A nanobody against the ribosome maturation factor RimM

The target was RimM from Desulfobulbales, a bacterial protein that helps the small ribosomal subunit mature. Its site consisted mainly of two loop segments, one proline-rich and near the N-terminus, the other mixing charged residues with a methionine. All structures and outcomes described here were computed, and none was measured.

Target sequence: MAPQYPYPAEKFSLVGRVTKSHGLKGEIKVLPLQGDTEEFINYGRVALVATDGRMTELLDIVRWRAQGRQVILKLATIDNKSEADLTAGMGVLCNRHDLPVAAENSSGRELVGLEMLTVDNKVVGIIEAVSHTGAHPIMIVRDNGEEFLIPLVDDIIVDRQGSRLIIDPPPGLLDINRA

Starting nanobody: QVQLQESGGGLVQAGGSLRLSCAASGGKFVIAAMAWFRQAPGKAREFAAGINLLLDTTDYEDSVKGRFTISRDNAKNTMYLQMNSLKPEDTAVYYCAALLTYTEPVQRNPEDYDYWGKGTQVTVSS

In silico complex, binder last:
Amino acid sequence: MAPQYPYPAEKFSLVGRVTKSHGLKGEIKVLPLQGDTEEFINYGRVALVATDGRMTELLDIVRWRAQGRQVILKLATIDNKSEADLTAGMGVLCNRHDLPVAAENSSGRELVGLEMLTVDNKVVGIIEAVSHTGAHPIMIVRDNGEEFLIPLVDDIIVDRQGSRLIIDPPPGLLDINRA
Amino acid sequence: QVQLQESGGGLVQAGGSLRLSCAASGGKFVIAAMAWFRQAPGKAREFAAGINLLLDTTDYEDSVKGRFTISRDNAKNTMYLQMNSLKPEDTAVYYCAALLTYTEPVQRNPEDYDYWGKGTQVTVSS
């Protein structure tokens, strides 16, 4: 199961997850939950939240850069590898006022963390992020080291059952949309 | 980690007022909620009032509603309890507690709180 983070959603929005530390000077790698690294230009400060609901104060983004589908951030007060290592697995929150209105209303953010299954109950994996870089949103689904790129379109989505998303993909989709 | 320091307790006549303060210091994480518990002699520690510091929502035990007001100042991590119309049954040691985990609603169970102050005595005379 992908981690869930308790936080006051009326004040914050979950925009990423820390995957690991980077380097020796406190940088961290963050997977954006919408898959769009350029949205980080709009956030001046972010907080980190643990799965048990403890969170930091909002921390200034000192610098950021894209690296593939992830971003590398340097946050104020996180200055060395030991401090950065403690952030792995934490969620990244921004102030809701820093989101574009369209991103606030974007479907798909709530899907991150759900287990994806076919109508035949075949497990596809855990939805890690939703990318908005193409003509339509793409769910990035991870299963034991493999990635699957599944279009977020009504024709494929059958149902949502609690922590599970049920899909009915066209034949062959799961075989050819591997990352 | 987090240290909590109460102040403002003392002796007061029934009908009087006191203002308790709780200053928090230390820790890497924000304090998500704070509360006042009280313990009368021979009794268990019981919830009196609490505040969610992220949402500024409050909760009060029924026996103190309308008489006690919990608040925070602009200074980070300081909580107050204004106690008016005090009664002898309000006599207790008052403890400040802090919870780092965001939850809703305000938690009333002492076992849910992470850090505790040493307490301040409030004595209300007849």

Numbering runs sequentially along each chain, without an antibody scheme. In the starting model, binder F29 and V30 in CDR1 lay along target R54 to E57, while binder L54 and L55 in CDR2 covered target P8, E10 and K11. In CDR3, L100 touched target R54, T101 hydrogen-bonded to target D52, and Y102 reached both loops. Each variant was built on the template, the best design up to that point, and compared with it.

L55Y, in CDR2, was predicted to be strongly affinity-reducing. The leucine had rested against target P8, E10 and K11, but the tyrosine variant could not be placed reliably. The larger ring may have been hard to accommodate in this particular template.

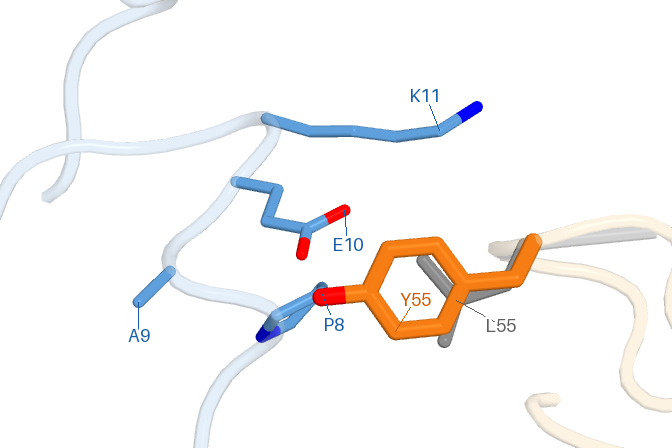
Binder L55Y beside target P8, A9, E10 and K11, with the old side chain gray, the new one orange and target residues blue. Dashes in these pictures mark polar contacts in a single prediction; the text follows the consensus of the predictions, so the two can differ.

Against the template, Y102M in CDR3 was predicted to leave a much poorer binder. The tyrosine had lain against target P6, Y7 and P8 and shared a backbone hydrogen bond with G53. With methionine, no dependable binding mode emerged. Aromatic rings stack well on prolines, and a flexible chain was probably a poor substitute.

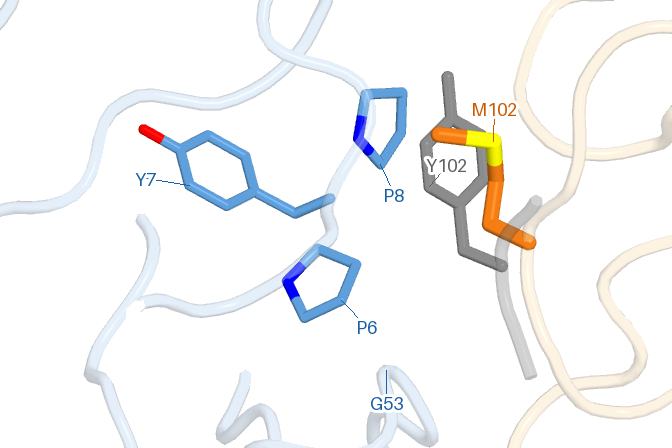
Binder Y102M with target P6, Y7, P8 and G53.

Introducing F29R/L54P/L55I sharply lowered the predicted affinity, leaving the complex uncertain. Arginine replaced a ring that had lain against target R54, M55 and T56, risking repulsion from R54. Proline could have distorted CDR2, and isoleucine reshaped the contact near target P8. The damage could not be divided among them.

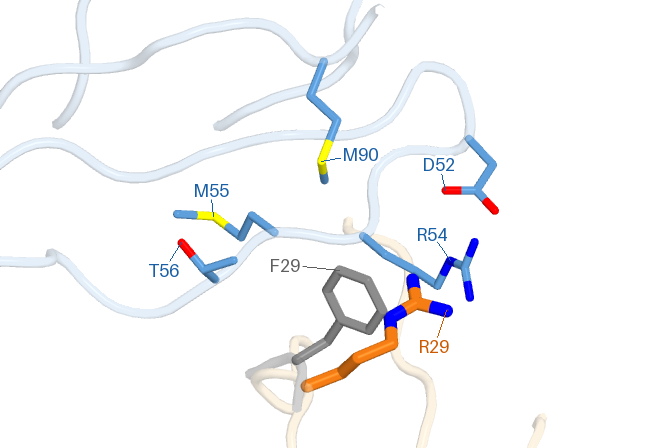
Binder F29R, with the variant overlaid on the earlier design's pose, near target D52, R54, M55, T56 and M90.

When L55F was applied, binding was expected to weaken greatly. Again an aromatic replacement for the leucine beside target P8, E10 and K11 gave no trustworthy pose, suggesting that tyrosine's hydroxyl had not been the sole difficulty in this template.

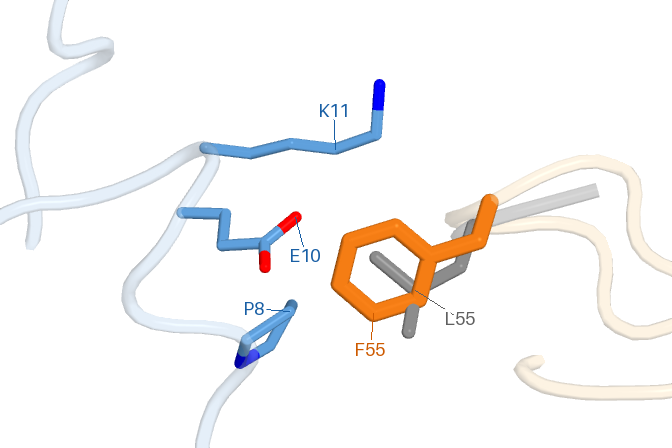
Binder L55F with target P8, E10 and K11.

With T101K in place in CDR3, the target was predicted to be engaged better, and this variant became the template. Threonine's hydrogen bond to the backbone of target D52 gave way to lysine lying against that residue. A positive charge near the aspartate plausibly helped, although no salt bridge was seen.

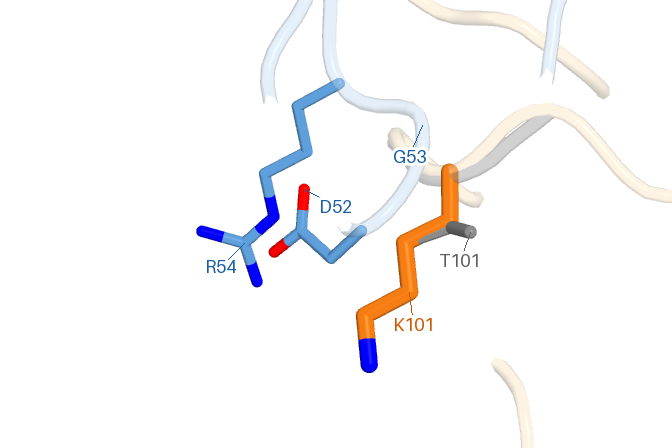
Binder T101K with target D52, G53 and R54.

F29L/Y102M came out as a large predicted regression. Binder L29 still touched target R54 and T56 but lost M55, whereas M102 kept the tyrosine's partners, including the backbone bond to G53. Touching the same residues was apparently not enough, perhaps because both replacements lacked a broad aromatic face.

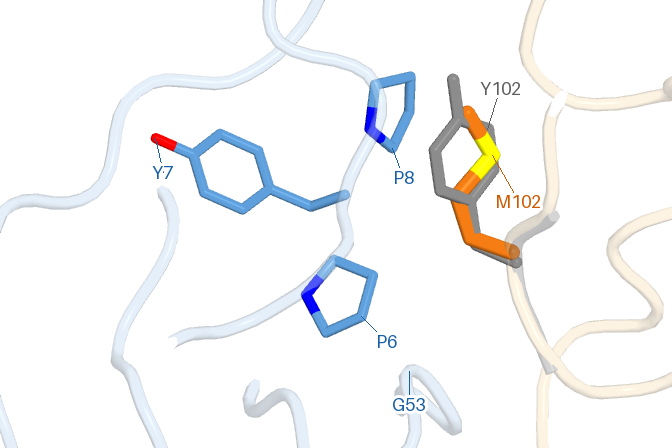
Binder Y102M with target P6, Y7, P8 and G53.

The prediction for L55H was reduced affinity. In this template the leucine touched target P8 and K11, and histidine gave up both to lie against E10 and hydrogen-bond to it. The polar contact seemingly did not repay the lost packing.

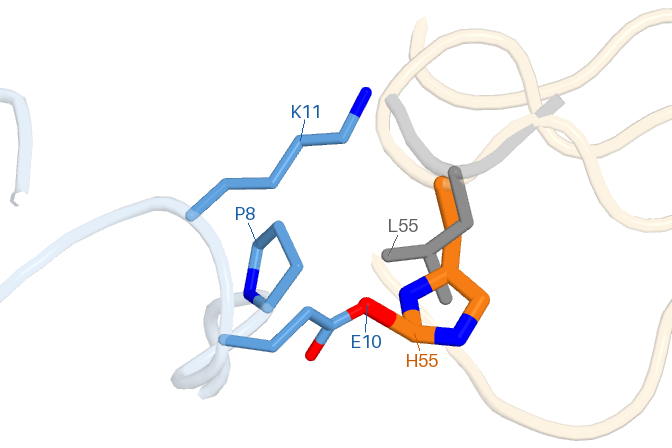
Binder L55H with target P8, E10 and K11.

F29L/V30H was predicted to make a far poorer binder than the template. Binder H30 kept valine's backbone bond to target M55 and its contacts with M55 and E57, and added a hydrogen bond to E57. L29, however, held only T56, losing R54 and M55. That loss was the more visible explanation, though neither mutation was tested alone.

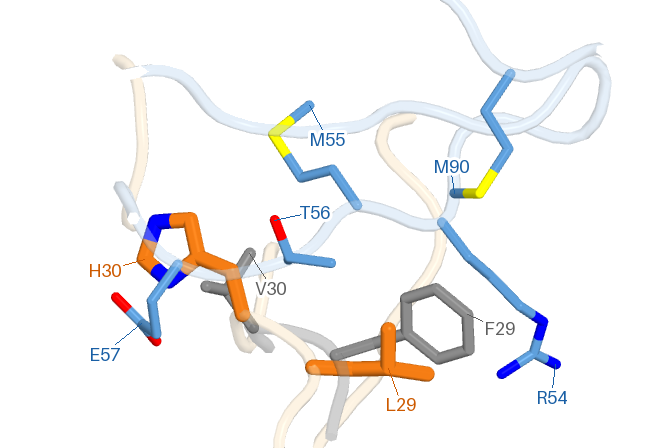
Binder V30H and F29L with target R54, M55, T56, E57 and M90.

Introducing V30M/L54I/D114Y lowered the modelled affinity. Binder M30 added contact with target T56, I54 stayed against P8 and M55 while gaining a backbone hydrogen bond to K11, and F29 reached M90. In CDR3, however, D114 had formed a salt bridge with target R54 in this template, and tyrosine made no lasting contact. Losing the charge pair may have outweighed the gains.

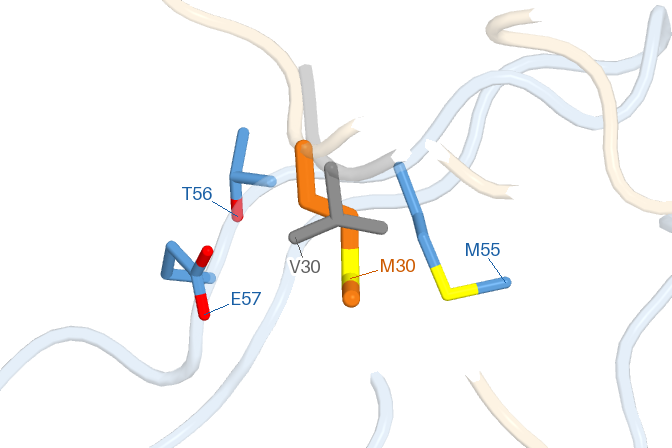
Binder V30M with target M55, T56 and E57.

With F29A/L54H/L100R, binding was expected to weaken severely. Alanine lost the ring's contacts with target R54, M55 and T56, and neighboring binder V30 let go of M55, backbone bond included. H54 retained target P8 and M55 and gained a backbone bond to K11, while R100 brought a like charge against target R54. Both a loosened CDR1 and repulsion probably contributed.

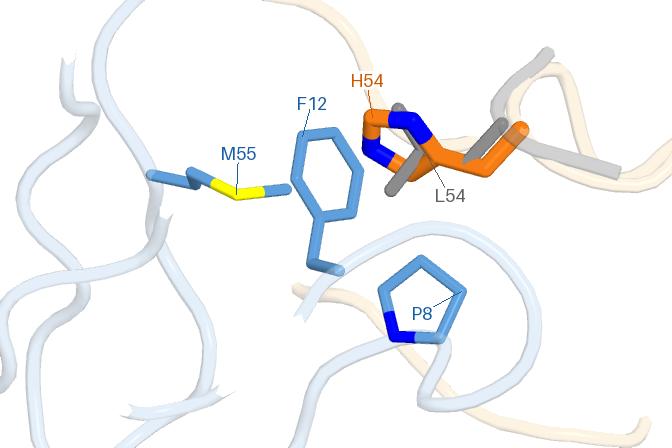
Binder L54H with target P8, F12 and M55.

With F29L/Y102E in place, the target was predicted to be engaged far worse, and no convincing complex formed. The variant removed the ring beside target R54 to T56 and the ring against P6 to P8. Glutamate would be poorly suited to covering those prolines, though its share of the loss was unknown.

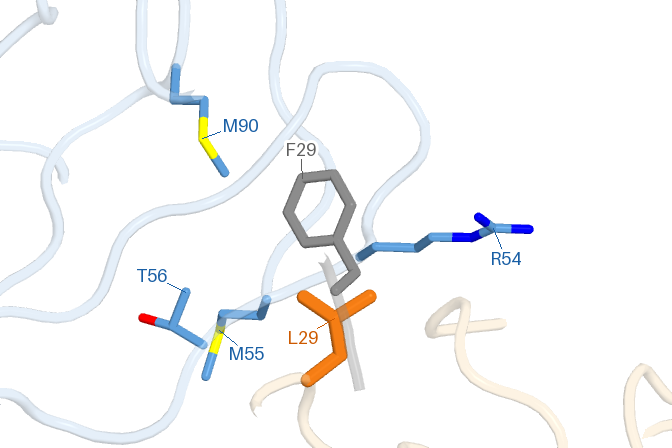
Binder F29L with target R54, M55, T56 and M90.

F29W/L54F was a predicted improvement and became the template. Tryptophan kept target R54, M55 and T56 and extended to M90. Binder F54 kept target P8 and M55 and extended to F12. Each larger ring thus reached a hydrophobic strand residue without surrendering a loop contact, which likely explained the pair's gain.

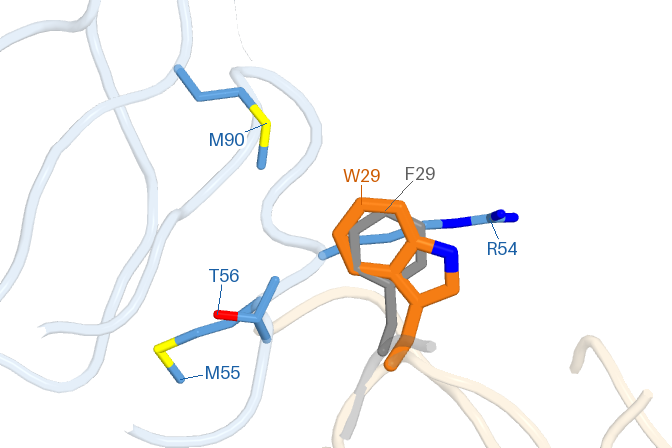
Binder F29W with target R54, M55, T56 and M90.

W29F/V30P/P105D was predicted to be strongly affinity-reducing, and its pose was unresolved. Restoring phenylalanine shortened the ring that had reached target M90. Proline at binder position 30 removed the amide hydrogen, probably disrupting backbone pairing with target M55. P105 had made no persistent contact, but replacing it could have loosened CDR3.

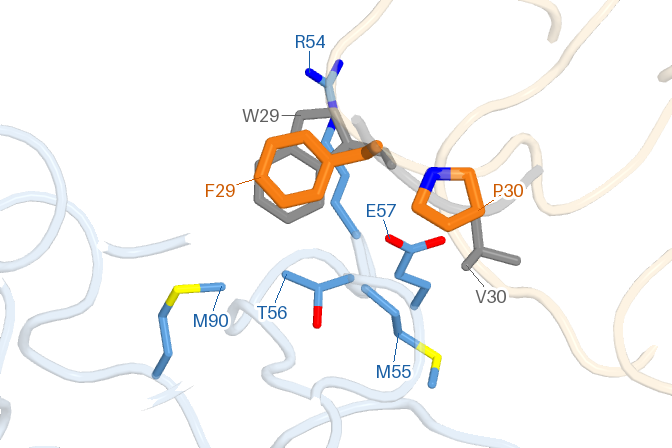
Binder W29F and V30P with target R54, M55, T56, E57 and M90.

Against the template, D114L was predicted to leave a poorer binder. The earlier salt bridge was absent from this template, and neither aspartate nor leucine held a stable contact. Binder F54 even gained a backbone bond to target K11, so the contacts did not explain the decline.

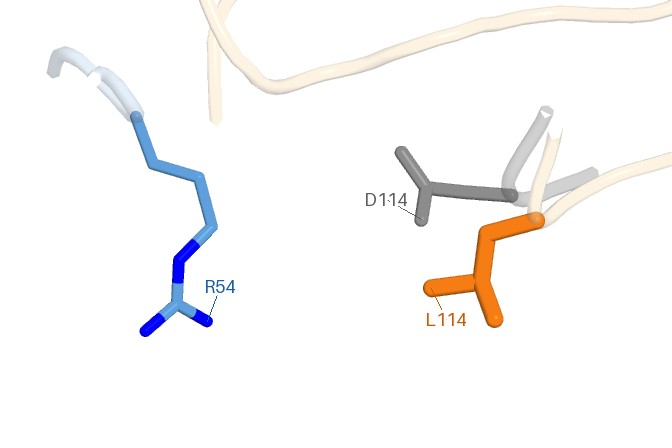
Binder D114L with target R54.

Introducing L55D/Y102R greatly lowered the predicted affinity. Aspartate lost leucine's contact with target E10, a like charge. Arginine left target P6, Y7 and P8, touching G53 and moving its backbone bond to D52. Binder K28 gained hydrogen bonds to the backbones of target E57 and T77, but V30 lost T56 and F54 lost F12 and M55. The nanobody appeared to have shifted off much of its hydrophobic footing.

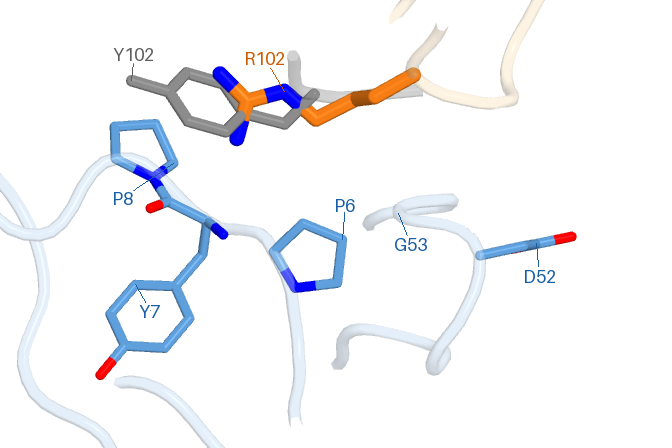
Binder Y102R with target P6, Y7, P8, D52 and G53.

When L55Y/L99R/L100E was applied, binding was expected to strengthen, and the variant was kept. Leucine 55 had touched only target E10, whereas tyrosine covered P8, E10 and K11 and hydrogen-bonded to the backbones of A9 and E10. Binder position 99 made no sustained contact before or after. E100 lay against target R54 as leucine had, now with a complementary charge but no observed salt bridge. Binder K101 also reached R54, and F54 gained a backbone bond to K11. Since L55Y alone had fared badly in the starting design, its fit here probably depended on the accompanying or earlier mutations.

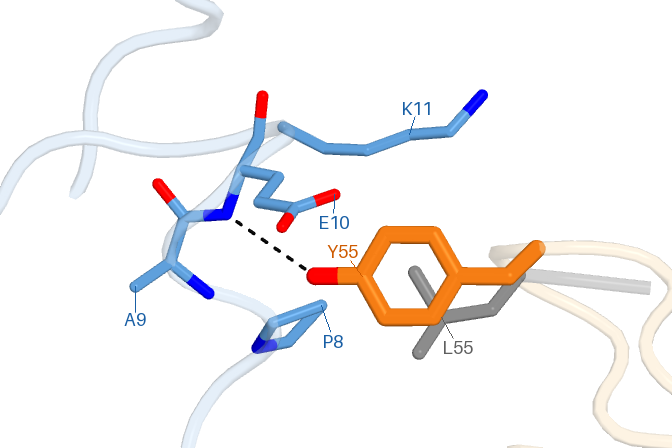
Binder L55Y with target P8, A9, E10 and K11.

That variant was the best overall, carrying F29W/L54F/L55Y/L99R/L100E/T101K. It was predicted to bind far better than the starting nanobody, with a confidently modelled interface.

Final nanobody: QVQLQESGGGLVQAGGSLRLSCAASGGKWVIAAMAWFRQAPGKAREFAAGINLFYDTTDYEDSVKGRFTISRDNAKNTMYLQMNSLKPEDTAVYYCAAREKYTEPVQRNPEDYDYWGKGTQVTVSS

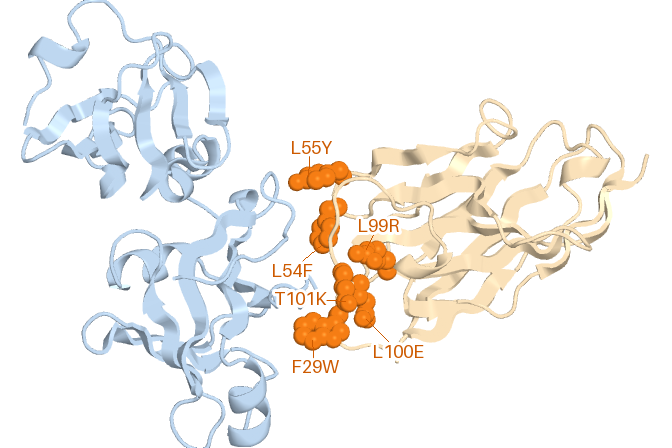
The whole final complex, with the target pale blue, the binder pale orange and side chains that differ from the start as orange spheres.

For this target, the predictions favored broad aromatic contacts supported by backbone hydrogen bonds. The favored binder had tryptophan at 29, spanning target R54 to T56 and M90, and phenylalanine at 54, spanning target P8, F12 and M55, although those two arrived together. It kept tyrosine at 102 against target P6 to P8, and valine at 30 with its backbone paired to target M55. Position 55 depended on context: leucine suited the earlier templates, and tyrosine was favored only alongside other changes.

Around target D52 and R54, the predictions favored lysine at binder position 101, the only gain traced to a single mutation, and accommodated glutamate at 100. They also favored keeping binder D114. They argued against smaller or nonaromatic residues at 29 and any of the tested replacements for Y102. Proline at 30 or 54, aspartate at 55 and arginine at 100 appeared only in poorly performing combinations and would be prudent to avoid. New hydrogen bonds gave no predicted benefit in variants that also gave up existing packing.